# Fitting a nanobody to a GGDEF domain-containing protein

How does a binder grip a surface where greasy side chains lie right beside charged ones? Covering hydrocarbon is generally favorable, but taking water away from a charge is costly unless a polar partner replaces it. A site formed by helices, strands and loops on a GGDEF domain-containing protein from an Actinomycetota bacterium poses this problem for a 116-residue nanobody.

Target sequence: MATQEELSTDEARIAELKGQIDELRLENGTLRLQLDVLSSTDIVTGLPNTNGILQTLDSVVARHNRAGEAFGVMLVRVPAIATIGEHHGRAGVNDALRHAGALIAAGLRRLDMVGRLDDSAFLAVLPMLDEAGCDTVVTRLSKLLASVPMTFERDRLEMKPQITIALSAPGVDLGSQIIVGRVLEKSDEPGDDGVQIFKLSA

Starting nanobody: QVQLVESGGGLVQPGGRLRLSCAASGFTSNIIINQWYRQSPGTERELVAAIMVEVGRADYGDSVKGRFTISRDNAKTTVYLEMNSLKPEDTATYYCSAYVRSRRYWGRGTQVTVSS

Computed backbone of the complex, before any changes:
């Protein structure tokens, strides 16, 4: 059992260590923010991170608002990644993100850009996209993800995507964050076949 | 567990101001985007403001641009909607939302009524 002096010394030590932890947490948070601002690449997948894909979206939105160039914004959700996370933890999630991300990127055109949004979702910016192009990319991504299922620690999972595409519309000038918000809202109800395509409106 | 609680609604005259707050608790992962929606009876829910948390960038719907400001206090995990120059057509239930790990969470809403 600790004496009164030992308890008082321990309390002072605990207070000092707590102060050091708080200081390190603040420094860690600052360094992470600095890294995110200077980096546009997701370290898990090698794809653009959220900041990187938003920069691409800004450019496409600016061209649309200035010159009327059509574009699409595509959210790809892969619910199987959440299932893998429940059974296999972070390592499973990271492997699934790398797998799905690589296949999505391989299914897009050279002008397209896809970035990681979170643990089970990707956001893509698709310049010069119309309705026919939507059908093409949905078919290609669905096929590609189905034909290369993931295996993790003997579990074999099909990476069936839920795809939501927002198409630009002439005369509809929206900010990037509003566009992302609307794509996310539509994706809350993914439709019968997991695919939704809609036009942006004011 | 995970909870979003709006506050700050009420009755205000046209031209008035209100500040809505949305306190978030129980979140263990980073929020991607915070949003404010509104809905009047018989209408569809309207997205009025959004802020991308990591980059701190905000946008607004045309109906509120220039009058409303969304902001976030990262230390308190609280999102605000500053509403100025309120109009009767701003009358609605206002909901905050958070998008985390491909899931959307909603608050219960706070009523804003703009009337003489």
């Amino acid at each position: 059992m600790a004496t009164q002096e030992e308890l008082s010394t321990d309390e002072a030590r605990i207070a000092e260590l707590k102060g050091q932890i708080d200081e390190l947490r603040l420094e860690n948070g600052t360094l992470r923010l600095q890294l995110d601002v200077l980096s546009s690449t997701d370290i898990v997948t090698g794809l653009p991170n959220t900041n990187g894909i938003l920069q691409t979206l800004d450019s496409v939105v600016a061209r649309h608002n200035r010159a009327g160039e059509a574009f699409g914004v595509m959210l790809v959700r892969v619910p199987a990644i959440a299932t893998i996370g429940e059974h296999h933890g972070r390592a499973g999630v990271n492997d699934a993100l790398r797998h799905a991300g690589a296949l999505i990127a391989a299914g897009l055109r050279r002008l397209d850009m896809v970035g990681r949004l979170d643990d089970s979702a990707f956001l893509a910016v698709l310049p010069m996209l119309d309705e026919a192009g939507c059908d093409t990319v949905v078919t290609r991504l669905s096929k590609l993800l189905a034909s290369v299922p993931m295996t993790f620690e003997r579990d074999r999972l099909e990476m069936k995507p839920q795809i939501t595409i927002a198409l630009s519309a002439p005369g509809v000038d929206l900010g990037s964050q509003i566009i992302v918000g609307r794509v996310l809202e539509k994706s809350d109800e993914p439709g019968d076949d997991g695919v939704q395509i809609f036009k942006l409106s004011a | 567990q995970v909870q979003l609680v709006e506050s700050g609604g009420g009755l205000v005259q046209p031209g008035g101001r209100l500040r809505l707050s949305c306190a978030a608790s129980g979140f263990t992962s980073n929020i991607i985007i915070n949003q404010w929606y509104r809905q009047s009876p018989g209408t569809e829910r309207e997205l009025v403001a959004a802020i991308m948390v990591e980059v701190g960038r905000a946008d607004y719907g045309d109906s509120v641009k220039g009058r409303f400001t969304i902001s976030r206090d990262n230390a308190k995990t609280t999102v605000y909607l500053e509403m100025n120059s309120l109009k009767p057509e701003d009358t609605a239930t206002y909901y905050c939302s958070a998008y985390v790990r491909s899931r959307r969470y909603w608050g219960r809403g706070t009523q804003v009524t703009v009337s003489s």

All structures and binding effects described here are predictions, and none has been measured. Residues are numbered sequentially along each chain, without an antibody numbering scheme. Each round mutates the running best, initially the starting nanobody, and is compared with it.

## Round 1: A58T

Is A58T harmful or helpful? Very harmful, according to the prediction. The binder's Ala58, in CDR2, only grazes target Gln177, and with threonine there the complex cannot be modelled reliably. So faint an original contact does little to explain the drop.

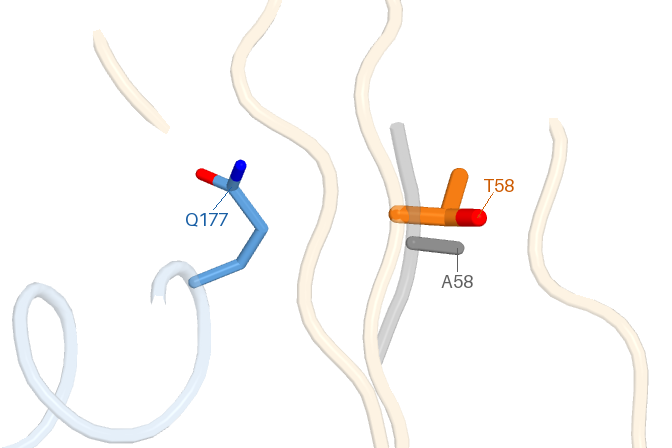
A58T near target Gln177, with the old side chain gray, the new one orange and target residues blue. Dashes in these pictures mark polar contacts in a single prediction; a bond that most other predictions lack is treated as absent in the text.

## Round 2: D59A

If we swap in D59A, does the binder hold the target any differently? Yes, it is predicted to hold far less well. Asp59 in CDR2 rests against target Gly175, Gln177 and Ile178 and hydrogen-bonds to the backbone of Ser176 and Gln177. Alanine's methyl group cannot make those bonds, which may be why no dependable binding arrangement emerges.

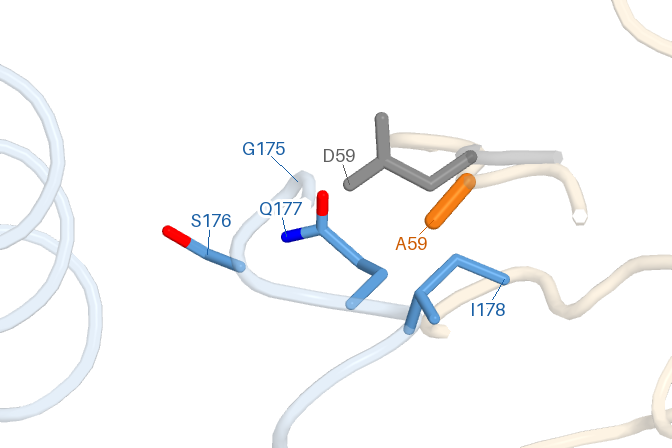
D59A laid onto the earlier design's pose, beside target Gly175, Ser176, Gln177 and Ile178.

## Round 3: R57H

What does R57H do to predicted binding? It impairs it severely. Arg57 in CDR2 forms a salt bridge with target Asp58 and leans on Gln177. Histidine is shorter and mostly uncharged at neutral pH, so it probably cannot replace that bridge. The variant's position on the target is uncertain.

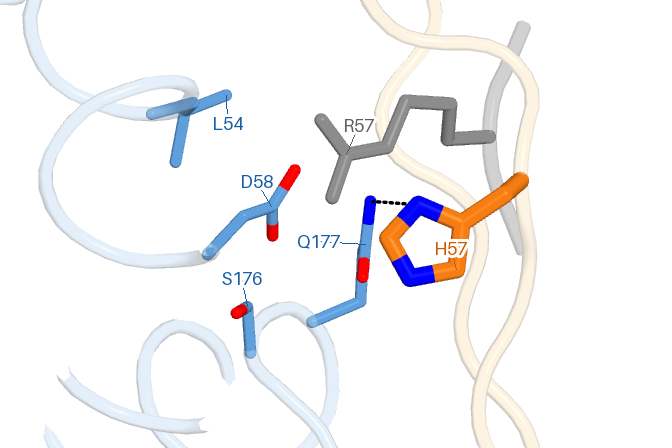
R57H with target Leu54, Asp58, Ser176 and Gln177.

## Round 4: Y99E

I need a binder at least as good as the running best, so does Y99E clear that bar? No, it is predicted to fall far short. Tyr99 in CDR3 hydrogen-bonds to target Arg77 and lies against both Arg77 and Leu184. Glutamate could in principle pair with arginine, but it sacrifices the ring and brings negative charge toward target Asp118. No trustworthy complex results.

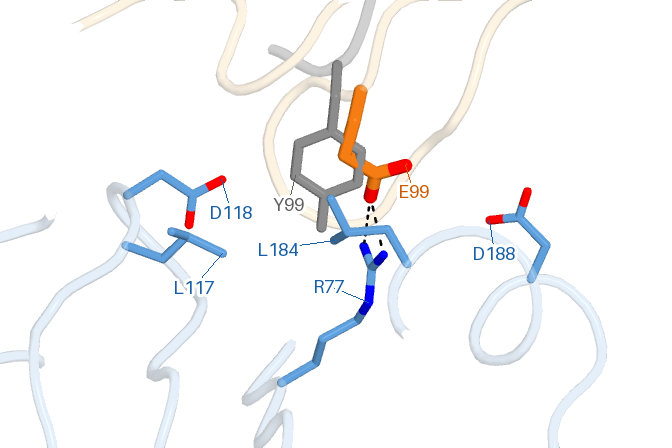
Y99E among target Arg77, Leu117, Asp118, Leu184 and Asp188.

## Round 5: Y99L

Is binding preserved in Y99L? No, computed binding is greatly reduced, and the binder's placement is again unclear. Leucine could suit target Leu184, but it has neither tyrosine's reach nor a hydroxyl for Arg77. Hydrophobic character alone seems insufficient here.

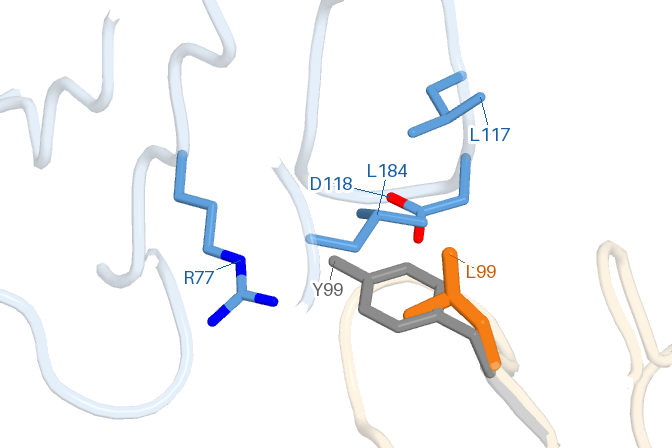
Y99L laid onto the earlier design's pose, with target Arg77, Leu117, Asp118 and Leu184.

## Round 6: D59S

Should D59S be avoided? Yes, predicted binding drops, though less steeply than with alanine. Serine can hydrogen-bond, but its short, neutral side chain may be a poor substitute for a carboxylate at the backbone of target Ser176 and Gln177. The model is too uncertain to show its contacts.

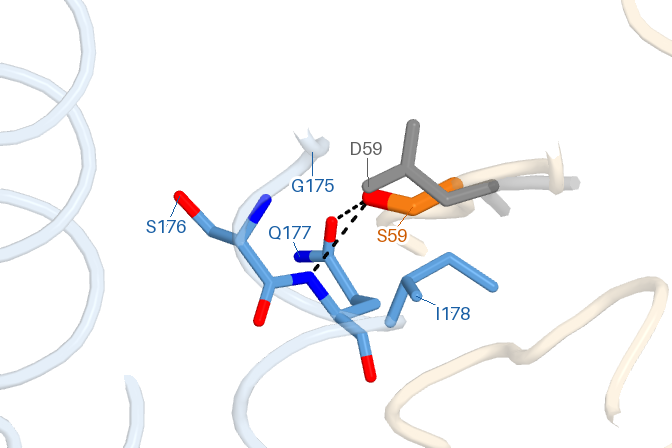
D59S beside target Gly175, Ser176, Gln177 and Ile178.

## Round 7: Y99F

Does Y99F hurt or help? It appears to hurt badly in the prediction, which finds no convincing way to seat the binder. Phenylalanine keeps the ring and removes only the hydroxyl that bonds to target Arg77. Together with the glutamate and leucine results, this suggests that the position needs a ring with a polar tip.

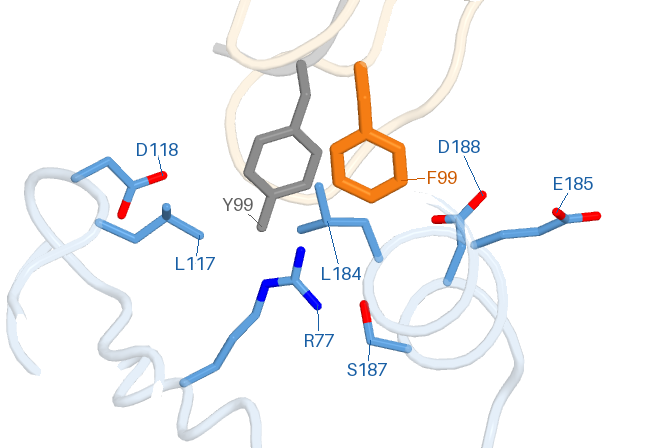
Y99F with target Arg77, Leu117, Asp118 and Leu184 among its neighbors.

## Round 8: I33F

With I33F swapped in, does the binder's hold change? Yes, it is predicted to hold much better. Ile33 in CDR1 only skims target Gln177, Gly181 and Leu184, whereas phenylalanine settles against Thr50, Leu54, Val180 and Leu184. The larger ring probably fills a mostly hydrophobic hollow that isoleucine leaves underused.

Nearby, binder Met52 gains packing on target Thr50 and Asn51 and trades its packing on Gln177 for a hydrogen bond from its own backbone. Binder Ile32 eases away from target Leu117 and Asp118. The I33F variant becomes the running best.

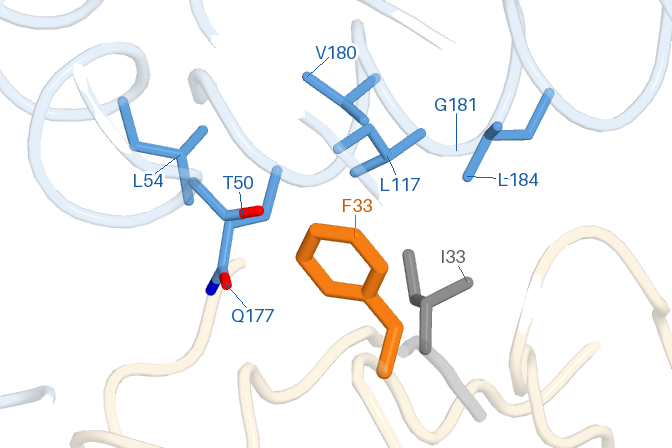
I33F among target Thr50, Leu54, Gln177, Val180, Gly181 and Leu184.

## Round 9: A58T

How does A58T affect binding alongside Phe33? It improves it, by prediction, and is carried forward. Threonine, like alanine, merely brushes target Gln177. Elsewhere, binder Val55 gains contact with target Asn51, while binder Ala50 loses its packing on Gln177. These shifts do not clearly explain the gain, but the contrast with round 1 shows how a mutation's predicted effect can depend on the rest of the binder.

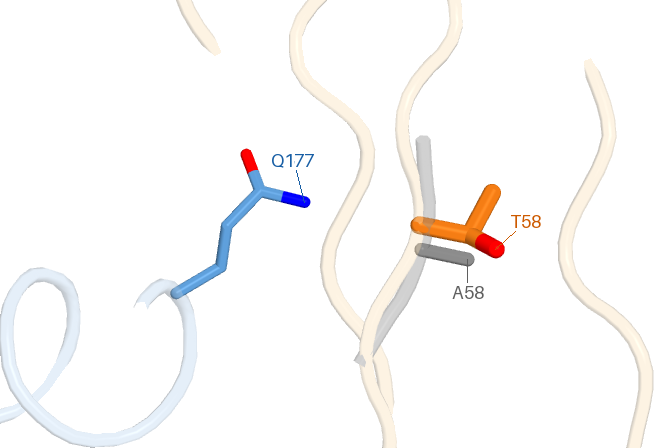
A58T next to target Gln177.

## Round 10: Y99F

Does Y99F at least match the running best, now I33F/A58T? No, its predicted binding is far weaker. Here Tyr99 hydrogen-bonds to target Arg77 and Asp118 while lying against Leu117 and Leu184. Phenylalanine keeps the leucine contacts but loses the bonds, and binder Ser102 also loses its bond to Arg77. Since the ring's packing survives, the missing hydroxyl is the likeliest cause.

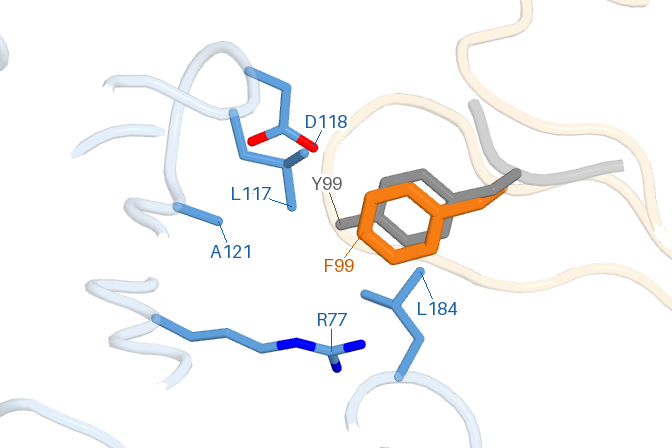
Y99F with target Arg77, Leu117, Asp118, Ala121 and Leu184.

## Round 11: I32H

Does binding survive I32H intact? No, it is predicted to weaken. Ile32 in CDR1 sits at the fringe of target Leu117 and Asp118. Histidine contacts Thr50 and hydrogen-bonds to it and to the Leu117 backbone, while binder Ser102 loses its bond to target Arg77. The contacts leave the decline unexplained, although new hydrogen bonds may not repay the cost of pulling a polar ring out of water.

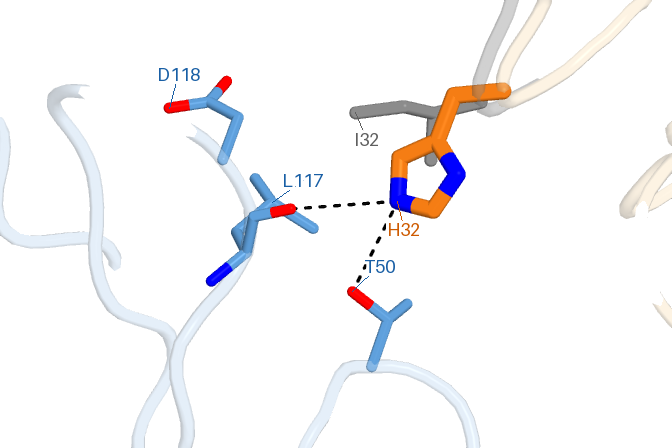
I32H near target Thr50, Leu117 and Asp118.

## Round 12: M52F

Is M52F one to avoid? Yes, computed binding falls sharply, and no reliable pose is found. Met52 in CDR2 fits against target Thr50 and Asn51, with its backbone bonded to Gln177. A rigid ring may be unable to enter the space that flexible methionine occupies, particularly with the binder's Phe33 also against Thr50.

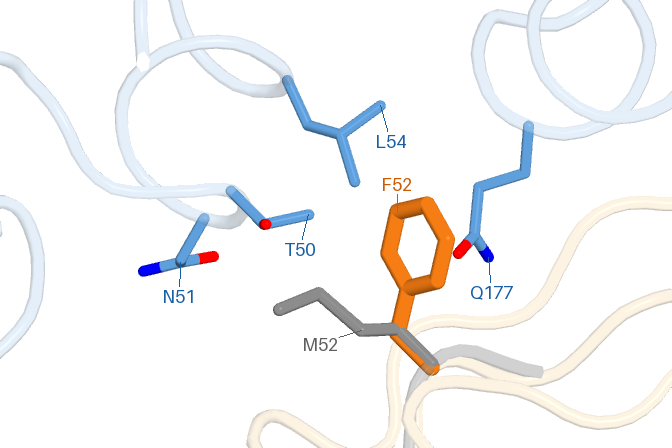
M52F laid onto the earlier design's pose, with target Thr50, Asn51, Leu54 and Gln177.

## Round 13: R101H

Is R101H harmful or helpful? Neither, apparently, as predicted binding stays about the same. In the running best, Arg101 of CDR3 hardly reaches target Asp118. Histidine touches and hydrogen-bonds to Asp119, but a bond at the edge of the site may be worth little more than one to water. The running best keeps arginine.

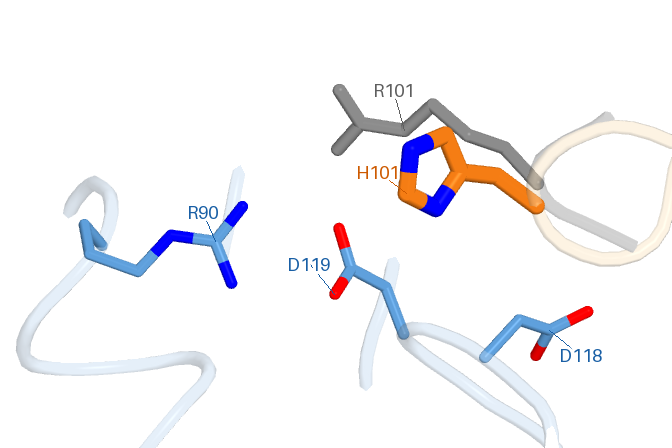
R101H near target Arg90, Asp118 and Asp119.

## Round 14: R57H

If R57H goes into I33F/A58T, is the grip any different? Yes, it is predicted to loosen greatly. Arg57 bridges to target Asp58, lies along Leu54 and Gln177, and bonds to Gln177 through its own backbone. Histidine retains only a glancing touch on Gln177.

Binder Ala50, Met52 and Tyr99 pick up some packing, while Val55 and Ser102 lose contacts. As in round 3, arginine's length and charge seem hard to replace.

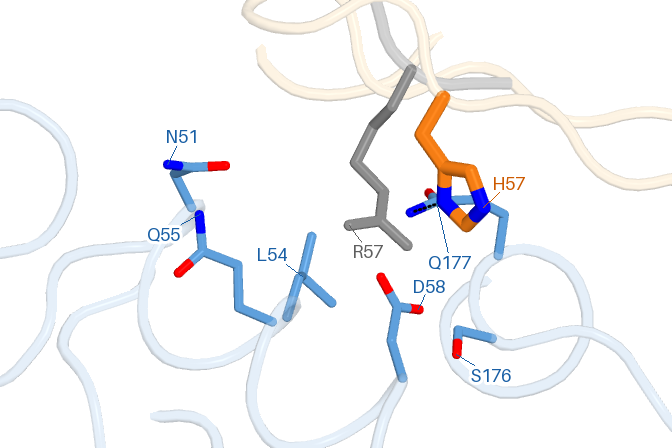
R57H with target Asn51, Leu54, Asp58 and Gln177.

## Round 15: R104L

What does R104L do to binding? The prediction is an improvement, and the mutation is kept. Arg104 in CDR3 forms a salt bridge with target Asp188, hydrogen-bonds to the Gly181 backbone and rests on Leu184 and Glu185. Leucine gives up the polar links and lies against Leu184, Glu185 and Asp188. A compact hydrophobic group may suit this helix face better than a long, flexible, charged one.

Changes elsewhere could also contribute. Binder Arg57 gains a hydrogen bond to target Gln177 and binder Asp59 gains one to the Ile178 backbone, while Met52 and Ser102 lose their bonds to Gln177 and Arg77, respectively.

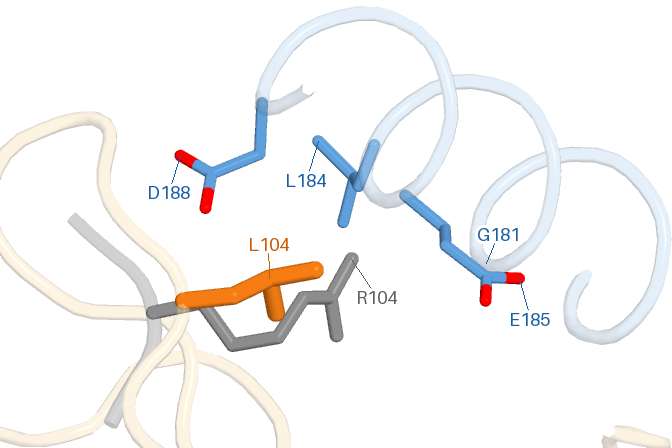
R104L against target Gly181, Leu184, Glu185 and Asp188.

## What does this target want from a binder?

The best design overall is I33F/A58T/R104L. It has a confidently modelled interface and is predicted to bind far better than the starting nanobody.

Final sequence: QVQLVESGGGLVQPGGRLRLSCAASGFTSNIIFNQWYRQSPGTERELVAAIMVEVGRTDYGDSVKGRFTISRDNAKTTVYLEMNSLKPEDTATYYCSAYVRSRLYWGRGTQVTVSS

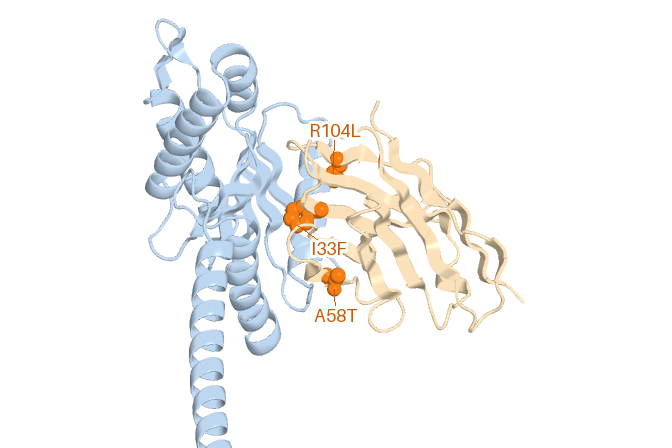
The whole final complex, with the target pale blue, the binder pale orange and the side chains that differ from the start as orange spheres.

The predictions favor hydrophobic packing around target Leu184. On the binder, that means an aromatic ring at position 33, which also reaches target Thr50, Leu54, Leu117 and Val180, and leucine at 104. Flexible methionine is preferred at 52, and threonine at 58 helps once Phe33 is present.

They also favor keeping the binder's polar anchors: Arg57 for target Asp58, Asp59 for the backbone from Ser176 to Ile178, and the hydroxyl-bearing ring of Tyr99 beside Arg77 and Asp118. Binder Tyr37, Arg45, Leu47 and Ser102 contact the target too, but their importance is untested. Position 101 tolerates arginine or histidine.

The changes to avoid, by these predictions, are shortening the anchors or stripping their polar groups, placing phenylalanine at 52, and placing histidine at 32. An extra hydrogen bond is no guarantee of better predicted binding, and each salt bridge needs its own test, since the one to target Asp58 appears important while the one to Asp188 can be given up.